# Nanobody designs against a type VI secretion-associated protein

The target is a type VI secretion-associated protein from Pseudomonadota, possibly a single domain of it.

Target sequence: MSCGLFGKLPAKRDFIALNAPAAFLKVYEAWLQGGLTASRLALAGRWQEAFLNAPIWRFWIGQGLCGQAVAGAFMPSVDGVGRYFPLTVFALAQPGGAIPHPELDPQDAWYAGIEDFLLQALDPGASFEAVSEQLARLSAPNDALLAPPPQDMVRLSDGTIVTALDAAGFPARLAALRVEDHARAYAHSTCFWTVGGENFEPLALVGHGLPDPYLFAGLLTGHFDAFLEPGRAVS

Starting nanobody, numbered sequentially along the chain: EVQLVESGGGLVQAGGSLRLFCAASGFTVSDYIMAWLRQAPGKRREWVALIFLDGNTDYADSVKDRFTISRDNAKNTVSLQMNSLKPEDTAIYFCARIEFGRGPLWGQGTQVTVSS

In silico complex, binder last:
């Protein structure tokens, strides 16, 4: 499993896509483009300030949304001619494999490493060749915490799970199934989170599907109720 | 060491002009998106003007056609020419280097006061 790169960076005058399967980009790029468009409408004259101040966002995308589970991060970026677009680094689960949901394995070291990569990719004088070499050296997310299913759990051909109950009863078994079969349990879930920045609070979005494009303005500003927030009426 | 030092602020009458300067050290201004921001008393900092790597510029609506950002690569400076000044332009003006993902790096600022 190798990391991919998608978006814009100063060393190039146009979009780049490295190790980025078309099935993934069809969904992910459409979401980014829709989110950027919606955010420009929502923020109007404040959009540029918001984009330039936005932090790095980490993410995890369930396997049912882009064909494979995806882990990665994106940040604001610009191409060599000054056109704004995020730069995304990501890893795709191998066919038939999984990337642990953050509830099972937060992958903090891996996410910190790809954040450092994104920051270095925008360093002055960084060549595209150097960025490509650095990308190739990035490790995959750790999957060592993925456990095989318990022997008393059977998946039927329609995806139904049959499992025995023990003395702890059904509620405990149901909770354990979510963890033990997390790829299915979270197949349509996403997590987006940031450790923040100098003027941006740490935040997380957890939901079903990719966030509605309208919420992208919140990814740029840290505010998800800007029109109805009482304190913002005076700012 | 990276530093941004603003100068050129002062008191000016409404309708007048003023030019601000930002001296950069520890880096080359043409390698970064450079910006001017301002903060009026009791207000949030707001973006005023940007100059991109290729020399293209962008402006806040409130200053468009009155302010001009430029840079001098030989002197490693960024400047802001401010014309047709209004009392609402009164603020501390900050020069900034844009750092994607980390937020802007800015200097100590220079006071501009526009009297009516």
């Amino acid at each position: 499993m190798s990391c991919g790169l998608f978006g814009k960076l100063p060393a190039k005058r146009d979009f780049i896509a490295l190790n980025a399967p078309a099935a993934f980009l069809k969904v992910y790029e459409a979401w980014l483009q829709g989110g950027l468009t919606a955010s420009r409408l929502a923020l109007a004259g404040r959009w540029q300030e918001a984009f330039l101040n936005a932090p790095i966002w980490r993410f995890w995308i369930g396997q049912g949304l882009c064909g494979q589970a995806v882990a990665g991060a994106f940040m604001p970026s610009v191409d060599g001619v000054g056109r704004y677009f995020p730069l995304t680094v990501f890893a795709l689960a191998q066919p038939g494999g999984a990337i642990p949901h953050p509830e099972l394995d937060p992958q903090d070291a891996w996410y910190a490493g790809i954040e450092d990569f994104l920051l270095q990719a925008l360093d002055p004088g960084a060549s595209f060749e150097a960025v490509s070499e650095q990308l190739a050296r990035l490790s995959a997310p750790n999957d060592a915490l993925l456990a095989p299913p318990p022997q008393d759990m059977v998946r039927l051909s329609d995806g139904t799970i049959v499992t025995a109950l023990d003395a702890a009863g059904f509620p405990a078994r149901l909770a354990a199934l979510r963890v033990e079969d997390h790829a299915r349990a979270y197949a349509h879930s996403t997590c987006f989170w940031t450790v923040g920045g100098e003027n941006f609070e740490p935040l997380a979005l957890v939901g079903h599907g990719l966030p509605d494009p309208y919420l992208f303005a919140g990814l740029l500003t840290g505010h998800f109720d800007a029109f109805l927030e009482p304190g913002r009426a005076v700012s | 060491e990276v530093q941004l030092v603003e100068s050129g602020g002062g008191l000016v009458q409404a309708g007048g002009s003023l030019r601000l300067f930002c001296a950069a050290s520890g880096f080359t201004v043409s390698d970064y998106i450079m910006a001017w921001l301002r903060q009026a008393p009791g207000k949030r900092r707001e973006w005023v003007a940007l100059i991109f790597l290729d020399g293209n510029t962008d402006y806040a609506d409130s200053v468009k056609d009155r302010f001009t950002i430029s840079r001098d690569n030989a002197k490693n400076t960024v400047s802001l020419q401010m014309n047709s000044l209004k009392p609402e332009d009164t603020a501390i003006y900050f020069c900034a280097r844009i750092e994607f993902g980390r937020g802007p790096l800015w200097g100590q600022g220079t006071q501009v006061t526009v009297s009516s």

All structures and binding effects described here are computed predictions, and none has been measured.

## 1. Binder positions 50 and 58

Given tyrosine in place of Leu50 and histidine in place of Asp58, this design is expected to bind less well than the template, the best design so far, which here is the starting nanobody. In the template, both CDR2 residues face a target helix: Leu50 rests against its Gln48 and Leu52, and Asp58 hydrogen-bonds to Gln48. The variant has no reliable pose, so its contacts are unknown. The rings may crowd the helix, or the hydrogen bond may be missed.

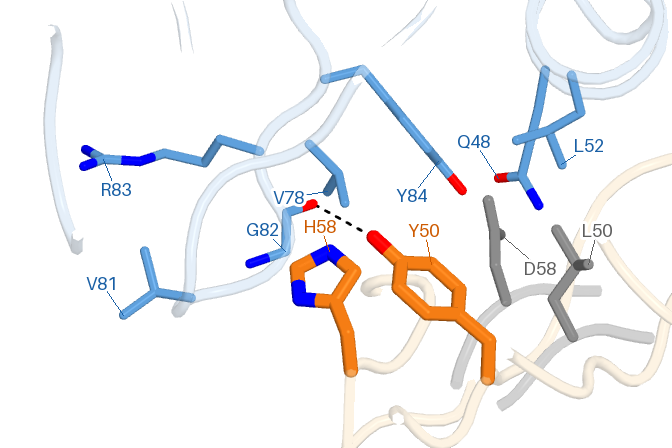
Tyrosine in place of Leu50 and histidine in place of Asp58 near target Gln48, Leu52 and Tyr84, with old side chains gray, new ones orange and target residues blue. Throughout, dashed lines are the polar contacts of just the one model drawn; only those that persist from model to model count as bonds in the text.

## 2. Binder positions 54 and 100

Once serine is in place of Asp54 and methionine in place of Phe100, predicted affinity is lower. Asp54, in CDR2, only grazes target Gly80 and Val81. Phe100, in CDR3, lies in a largely hydrophobic pocket formed by target Phe51, Leu52, Pro76, Ser77, Val78 and Leu122. Flexible methionine may fill that pocket less well than a flat ring, but the variant cannot be placed confidently and neither swap is tested alone.

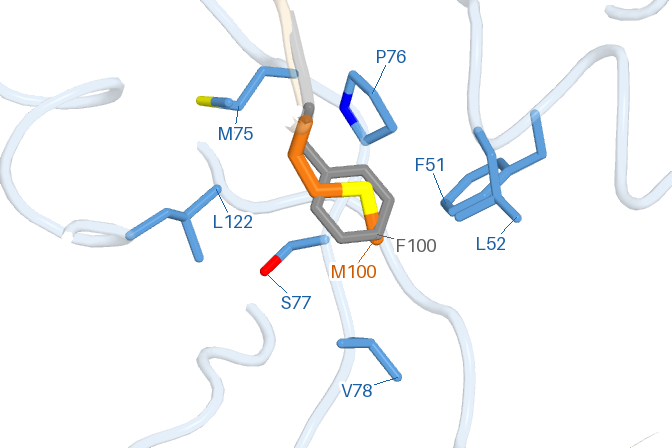
Methionine in place of Phe100, with target Phe51, Leu52, Pro76, Val78 and Leu122.

## 3. Binder position 102

Tyrosine in place of Arg102 likely disfavors complex formation. The template's CDR3 arginine lies against Leu119 on a target helix, and the variant loses a dependable pose. Arginine offers a flexible hydrocarbon stem with a charged tip that can stay in water, a combination that a rigid ring may be unable to reproduce here.

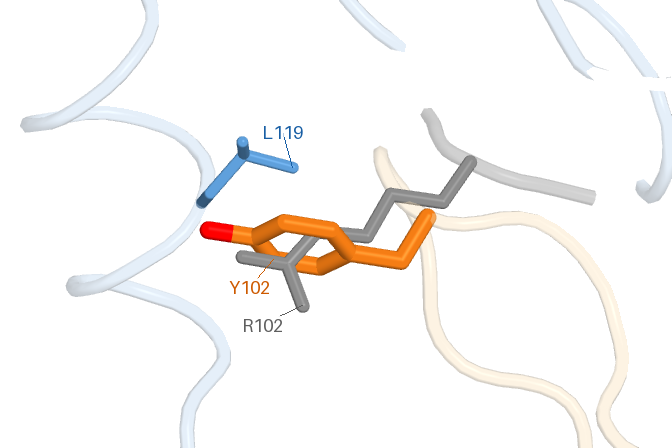
Tyrosine in place of Arg102 beside target Leu119, with the variant laid onto the template's pose.

## 4. Binder positions 50 and 54

Incorporating methionine in place of Leu50 and glycine in place of Asp54 is predicted to reduce affinity. No convincing pose emerges. Methionine keeps a hydrophobic side chain opposite target Gln48 and Leu52 but is longer and more mobile, while glycine gives up a light touch on target Gly80 and Val81 and may loosen CDR2. Either could be responsible.

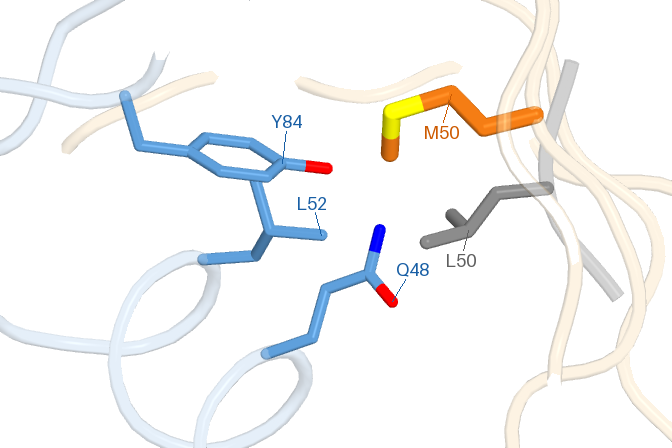
Methionine in place of Leu50, with target Gln48, Leu52 and Tyr84.

## 5. Binder position 98

The modelled affinity conferred by phenylalanine in place of Ile98 trails that of the template. Ile98, near the start of CDR3, sits against target Leu52, and this swap alone leaves the pose uncertain. Both side chains are hydrophobic, so the likelier problem is shape: the space beside Leu52 may be too tight for a ring.

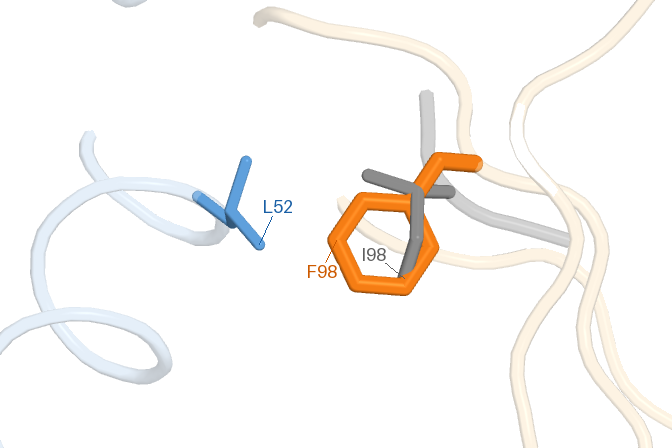
Phenylalanine in place of Ile98, next to target Leu52.

## 6. Binder positions 56 and 98

Given glycine in place of Asn56 and proline in place of Ile98, the variant is expected to fall short of the template in binding. Asn56, in CDR2, merely brushes target Val81, whereas Ile98 packs against target Leu52. Glycine frees the backbone and proline restricts it, so either loop could change shape. With no trustworthy pose, the cause remains open.

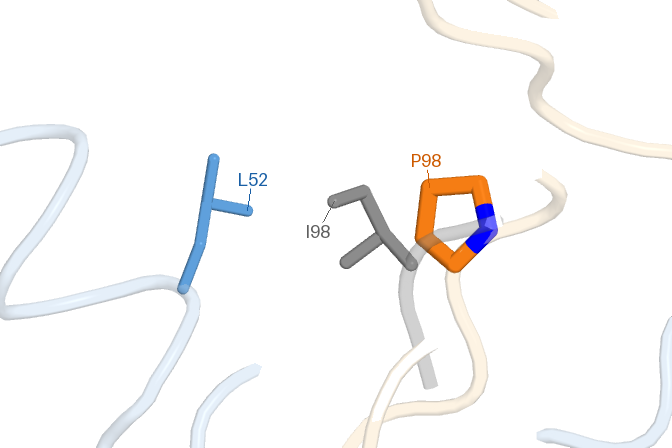
Proline in place of Ile98, next to target Leu52.

## 7. Binder positions 58 and 102

Once leucine is in place of Asp58 and phenylalanine in place of Arg102, computed affinity drops. Leucine cannot form the side-chain hydrogen bond to target Gln48, and phenylalanine puts a ring where arginine meets target Leu119. Both are plausible costs, though the variant has no settled pose to confirm them.

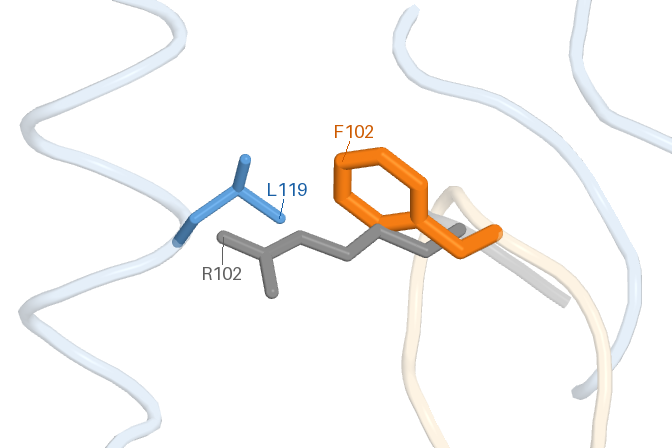
Phenylalanine in place of Arg102, beside target Leu119.

## 8. Binder positions 58 and 104

The pairing of phenylalanine in place of Asp58 and arginine in place of Pro104 likely disfavors complex formation. The first swap again removes the hydrogen-bond partner of target Gln48. The second replaces a proline that rests on target Asn53 and may stiffen CDR3. The pose becomes unreliable, and the two effects cannot be separated.

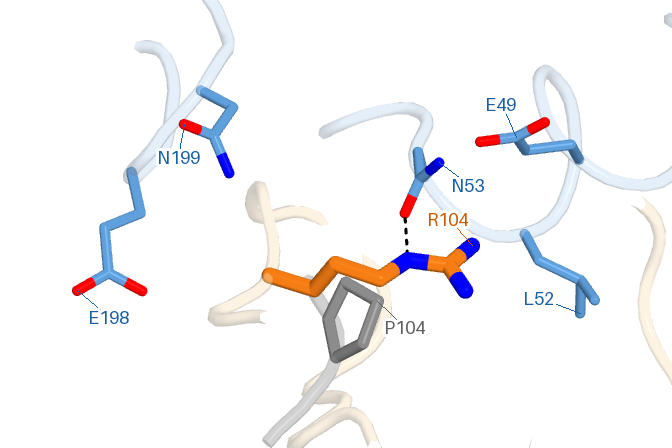
Arginine in place of Pro104, with target Glu49, Leu52, Asn53, Glu198 and Asn199.

## 9. Binder positions 52 and 53

Incorporating asparagine in place of Phe52 and asparagine in place of Leu53 is predicted to leave affinity about the same. In CDR2, Phe52 packs against Tyr84 on a target strand, whereas Asn52 only skims Tyr84 and Gly82. Leu53's faint contact with target Pro10 disappears. Binder Leu50 also loses its packing on target Leu52, and binder Asp58 its hydrogen bond to Gln48.

The contacts do not explain the even result, but it suggests that neither replaced hydrophobic side chain is essential. The template stays unchanged.

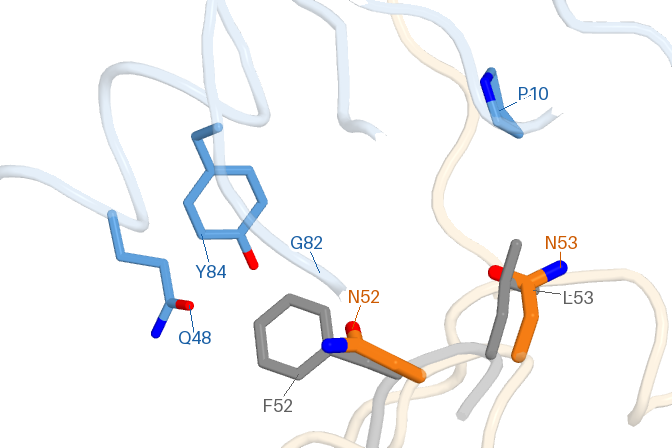
Asparagines in place of Phe52 and Leu53, with target Pro10, Gln48, Gly82 and Tyr84.

## 10. Binder position 102

The predicted affinity conferred by phenylalanine in place of Arg102, now on its own, is below the template's. Arginine's contact with target Leu119 again gives way to an uncertain pose. This swap could therefore account for design 7 without any cost from Leu58. Since tyrosine fares similarly, the trouble probably lies in the ring or the loss of arginine, rather than in tyrosine's hydroxyl.

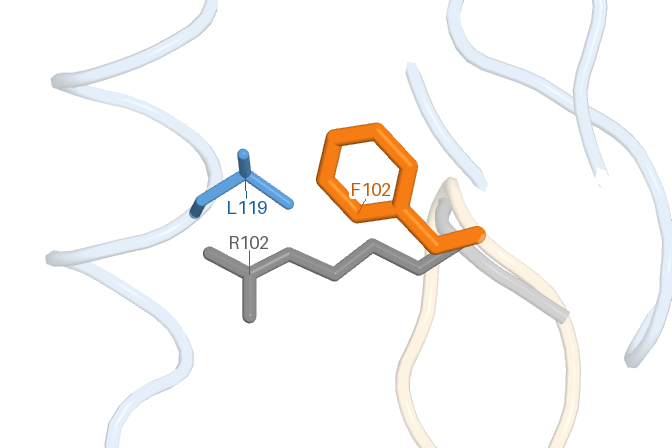
Phenylalanine in place of Arg102 as a single swap, beside target Leu119.

## 11. Binder positions 50 and 98

Given histidine in place of Leu50 and leucine in place of Ile98, the design is expected to bind more weakly than the template. Both original residues touch target Leu52, and the variant finds no secure pose. Histidine brings a polar ring to that hydrophobic contact, while leucine moves the side-chain branch away from the backbone. Either change might spoil the fit.

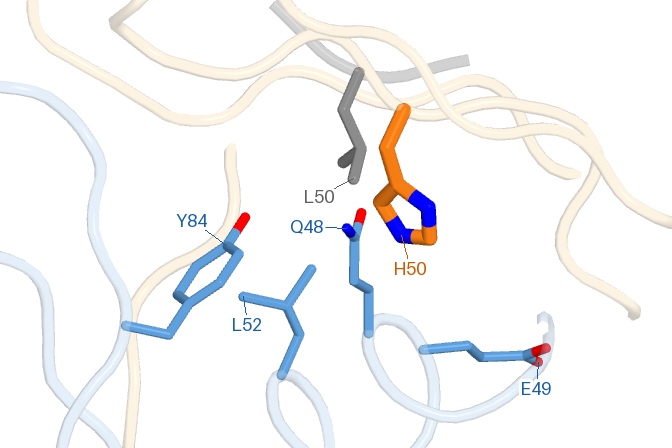
Histidine in place of Leu50, with target Gln48, Glu49, Leu52 and Tyr84.

## 12. Binder positions 50 and 54

Once isoleucine is in place of Leu50 and glutamate in place of Asp54, predicted affinity is higher. Where Asp54 hardly reaches target Gly80 and Val81, the longer Glu54 packs against Gly80 and forms a salt bridge with target Arg13. Ile50 touches target Gln48 and Leu52 more lightly than leucine does and just reaches Tyr84. Binder Asp58 loses its hydrogen bond to Gln48.

The salt bridge is a plausible source of the gain, although neither swap is isolated. Both carry forward in the new template.

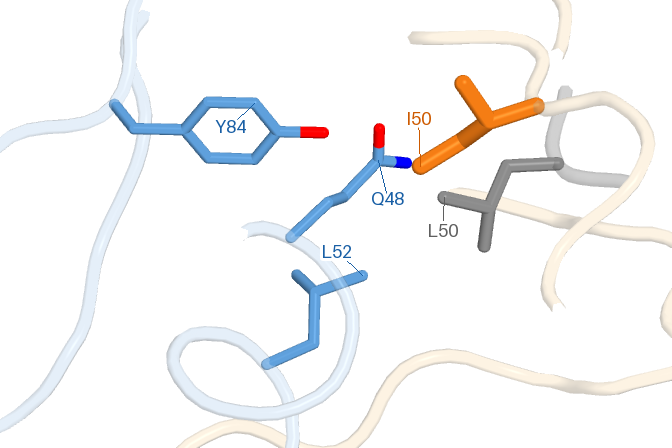
Isoleucine in place of Leu50, with target Gln48, Leu52 and Tyr84.

## 13. Binder positions 32 and 100

The combination of leucine in place of Tyr32 and isoleucine in place of Phe100 likely disfavors complex formation strongly. In the template, CDR1's Tyr32 lies against Pro124 in a target loop, and Phe100 contacts target Leu52, Pro76, Ser77, Val78 and Leu122. No credible pose remains. Smaller aliphatic side chains may cover these surfaces poorly, though the share of each swap is unknown.

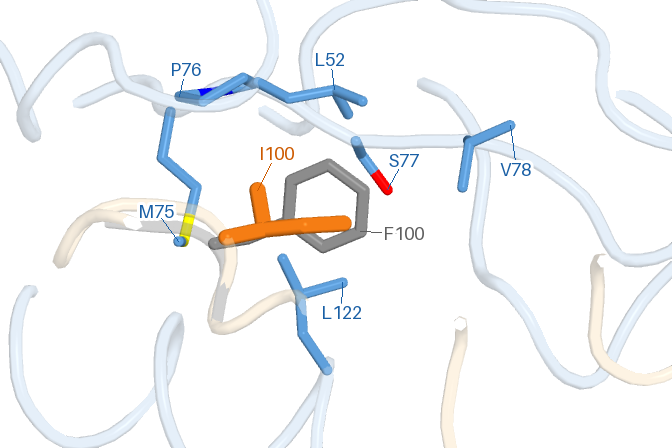
Isoleucine in place of Phe100, with target Leu52, Pro76, Ser77, Val78 and Leu122.

## 14. Binder position 52

Incorporating lysine in place of Phe52 is predicted to boost affinity. The template's phenylalanine contacts target Val78, Gly82 and Tyr84, and lysine keeps only Tyr84. Binder Asp58 regains its hydrogen bond to target Gln48, while binder Glu54 stops packing against Gly80.

As in design 9, a ring appears unnecessary here. Lysine's slimmer chain may let CDR2 settle more favorably, since the gain comes despite less direct packing. Lys52 joins the template.

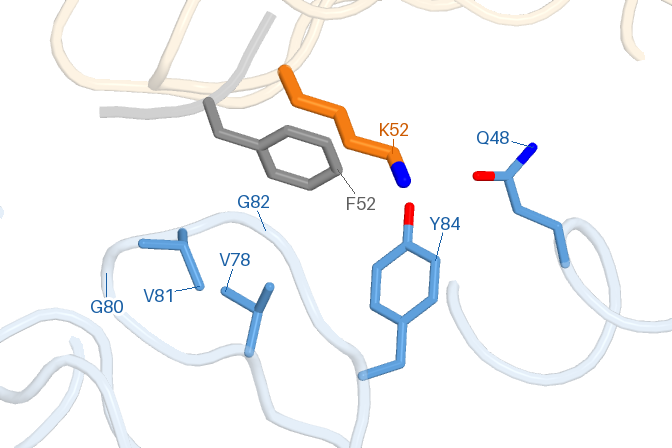
Lysine in place of Phe52, with target Gln48, Val78, Gly82 and Tyr84.

## 15. Binder positions 98 and 99

The modelled affinity conferred by valine in place of Ile98 and isoleucine in place of Glu99 far exceeds that of the template. Val98 keeps the contact with target Leu52, and position 99 has no steady target contact before or after. The differences appear elsewhere: binder Ile33 and Trp47 gain packing on target Leu52, binder Trp106 reaches target Asn199, and Lys52 leaves Tyr84.

A smaller residue at 98 may let the target helix sit closer, consistent with the poor result for phenylalanine. Ile99 might instead reshape CDR3 or help by removing a charge. Neither earns sole credit, and both enter the template.

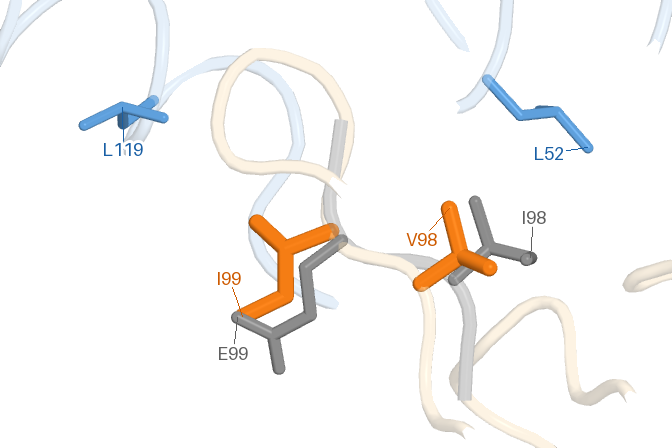
Valine in place of Ile98 and isoleucine in place of Glu99, with target Leu52 and Leu119.

## 16. Binder positions 32 and 101

Given tryptophan in place of Tyr32 and leucine in place of Gly101, the variant is expected to fall far short of the template in binding. Tyr32 rests on target Pro124, while Gly101, in CDR3, passes lightly over target Ala54, Pro55, Ile56, Met75 and Pro76. The variant cannot be positioned with confidence. Leucine may find no room or disturb a turn that needs glycine, and tryptophan may fit Pro124 poorly. Neither swap is kept.

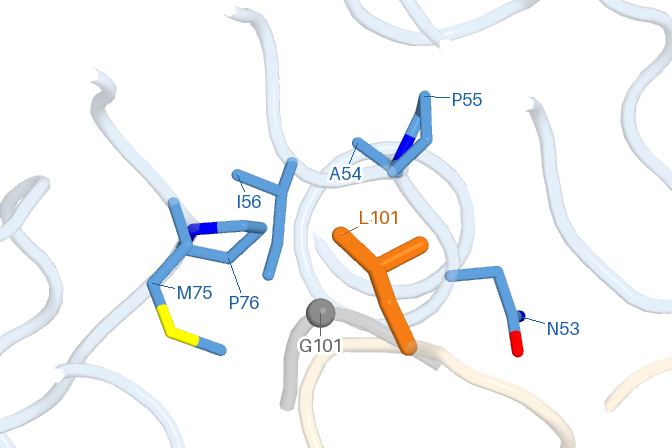
Leucine in place of Gly101, with target Ala54, Pro55, Ile56, Met75 and Pro76.

## The resulting nanobody

Design 15 is the best overall, with a confidently modelled interface and predicted binding far better than the start's. It carries Ile50, Lys52, Glu54, Val98 and Ile99.

Final sequence: EVQLVESGGGLVQAGGSLRLFCAASGFTVSDYIMAWLRQAPGKRREWVAIIKLEGNTDYADSVKDRFTISRDNAKNTVSLQMNSLKPEDTAIYFCARVIFGRGPLWGQGTQVTVSS

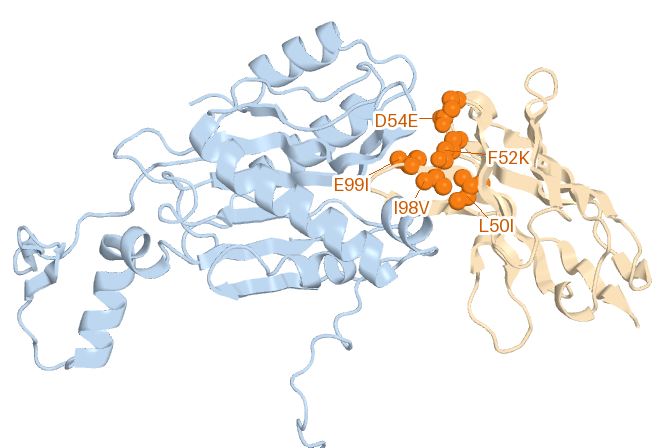
The whole final complex, with the target pale blue, the binder pale orange and side chains that differ from the start as orange spheres.

## What this target wants from a binder

The predictions favor a close hydrophobic fit around target Leu52, supplied by binder Ile33, Trp47, Val98 and Phe100. Phe100 also reaches target Phe51, Pro76, Ser77, Val78, Tyr84 and Leu122. Compact, beta-branched residues appear to suit binder positions 50 and 98, with Ile50 resting on target Gln48 and Asp58 hydrogen-bonding to it.

Around this core, binder Trp47 meets target Glu49, and Asp31 and Tyr32 cover target Pro124. Binder Arg102 lies on target Leu119 and shares a backbone hydrogen bond with Glu198. Binder Pro104 rests on target Asn53 and makes a backbone hydrogen bond to Asn199, while Leu105 and Trp106 pack against Glu198 and Asn199, respectively.

The predictions also favor binder Lys52, and support Glu54 and Ile99 as members of paired swaps. None of these is among the final model's steady contacts, so their benefit may be indirect.

The clearest things to avoid, by prediction, are phenylalanine at binder position 98 and phenylalanine or tyrosine at 102, each unfavorable alone. Rings or methionine at 50, and replacements of Tyr32, Asp58, Phe100, Gly101 or Pro104, appear only in unfavorable pairs, so the case against each is less certain.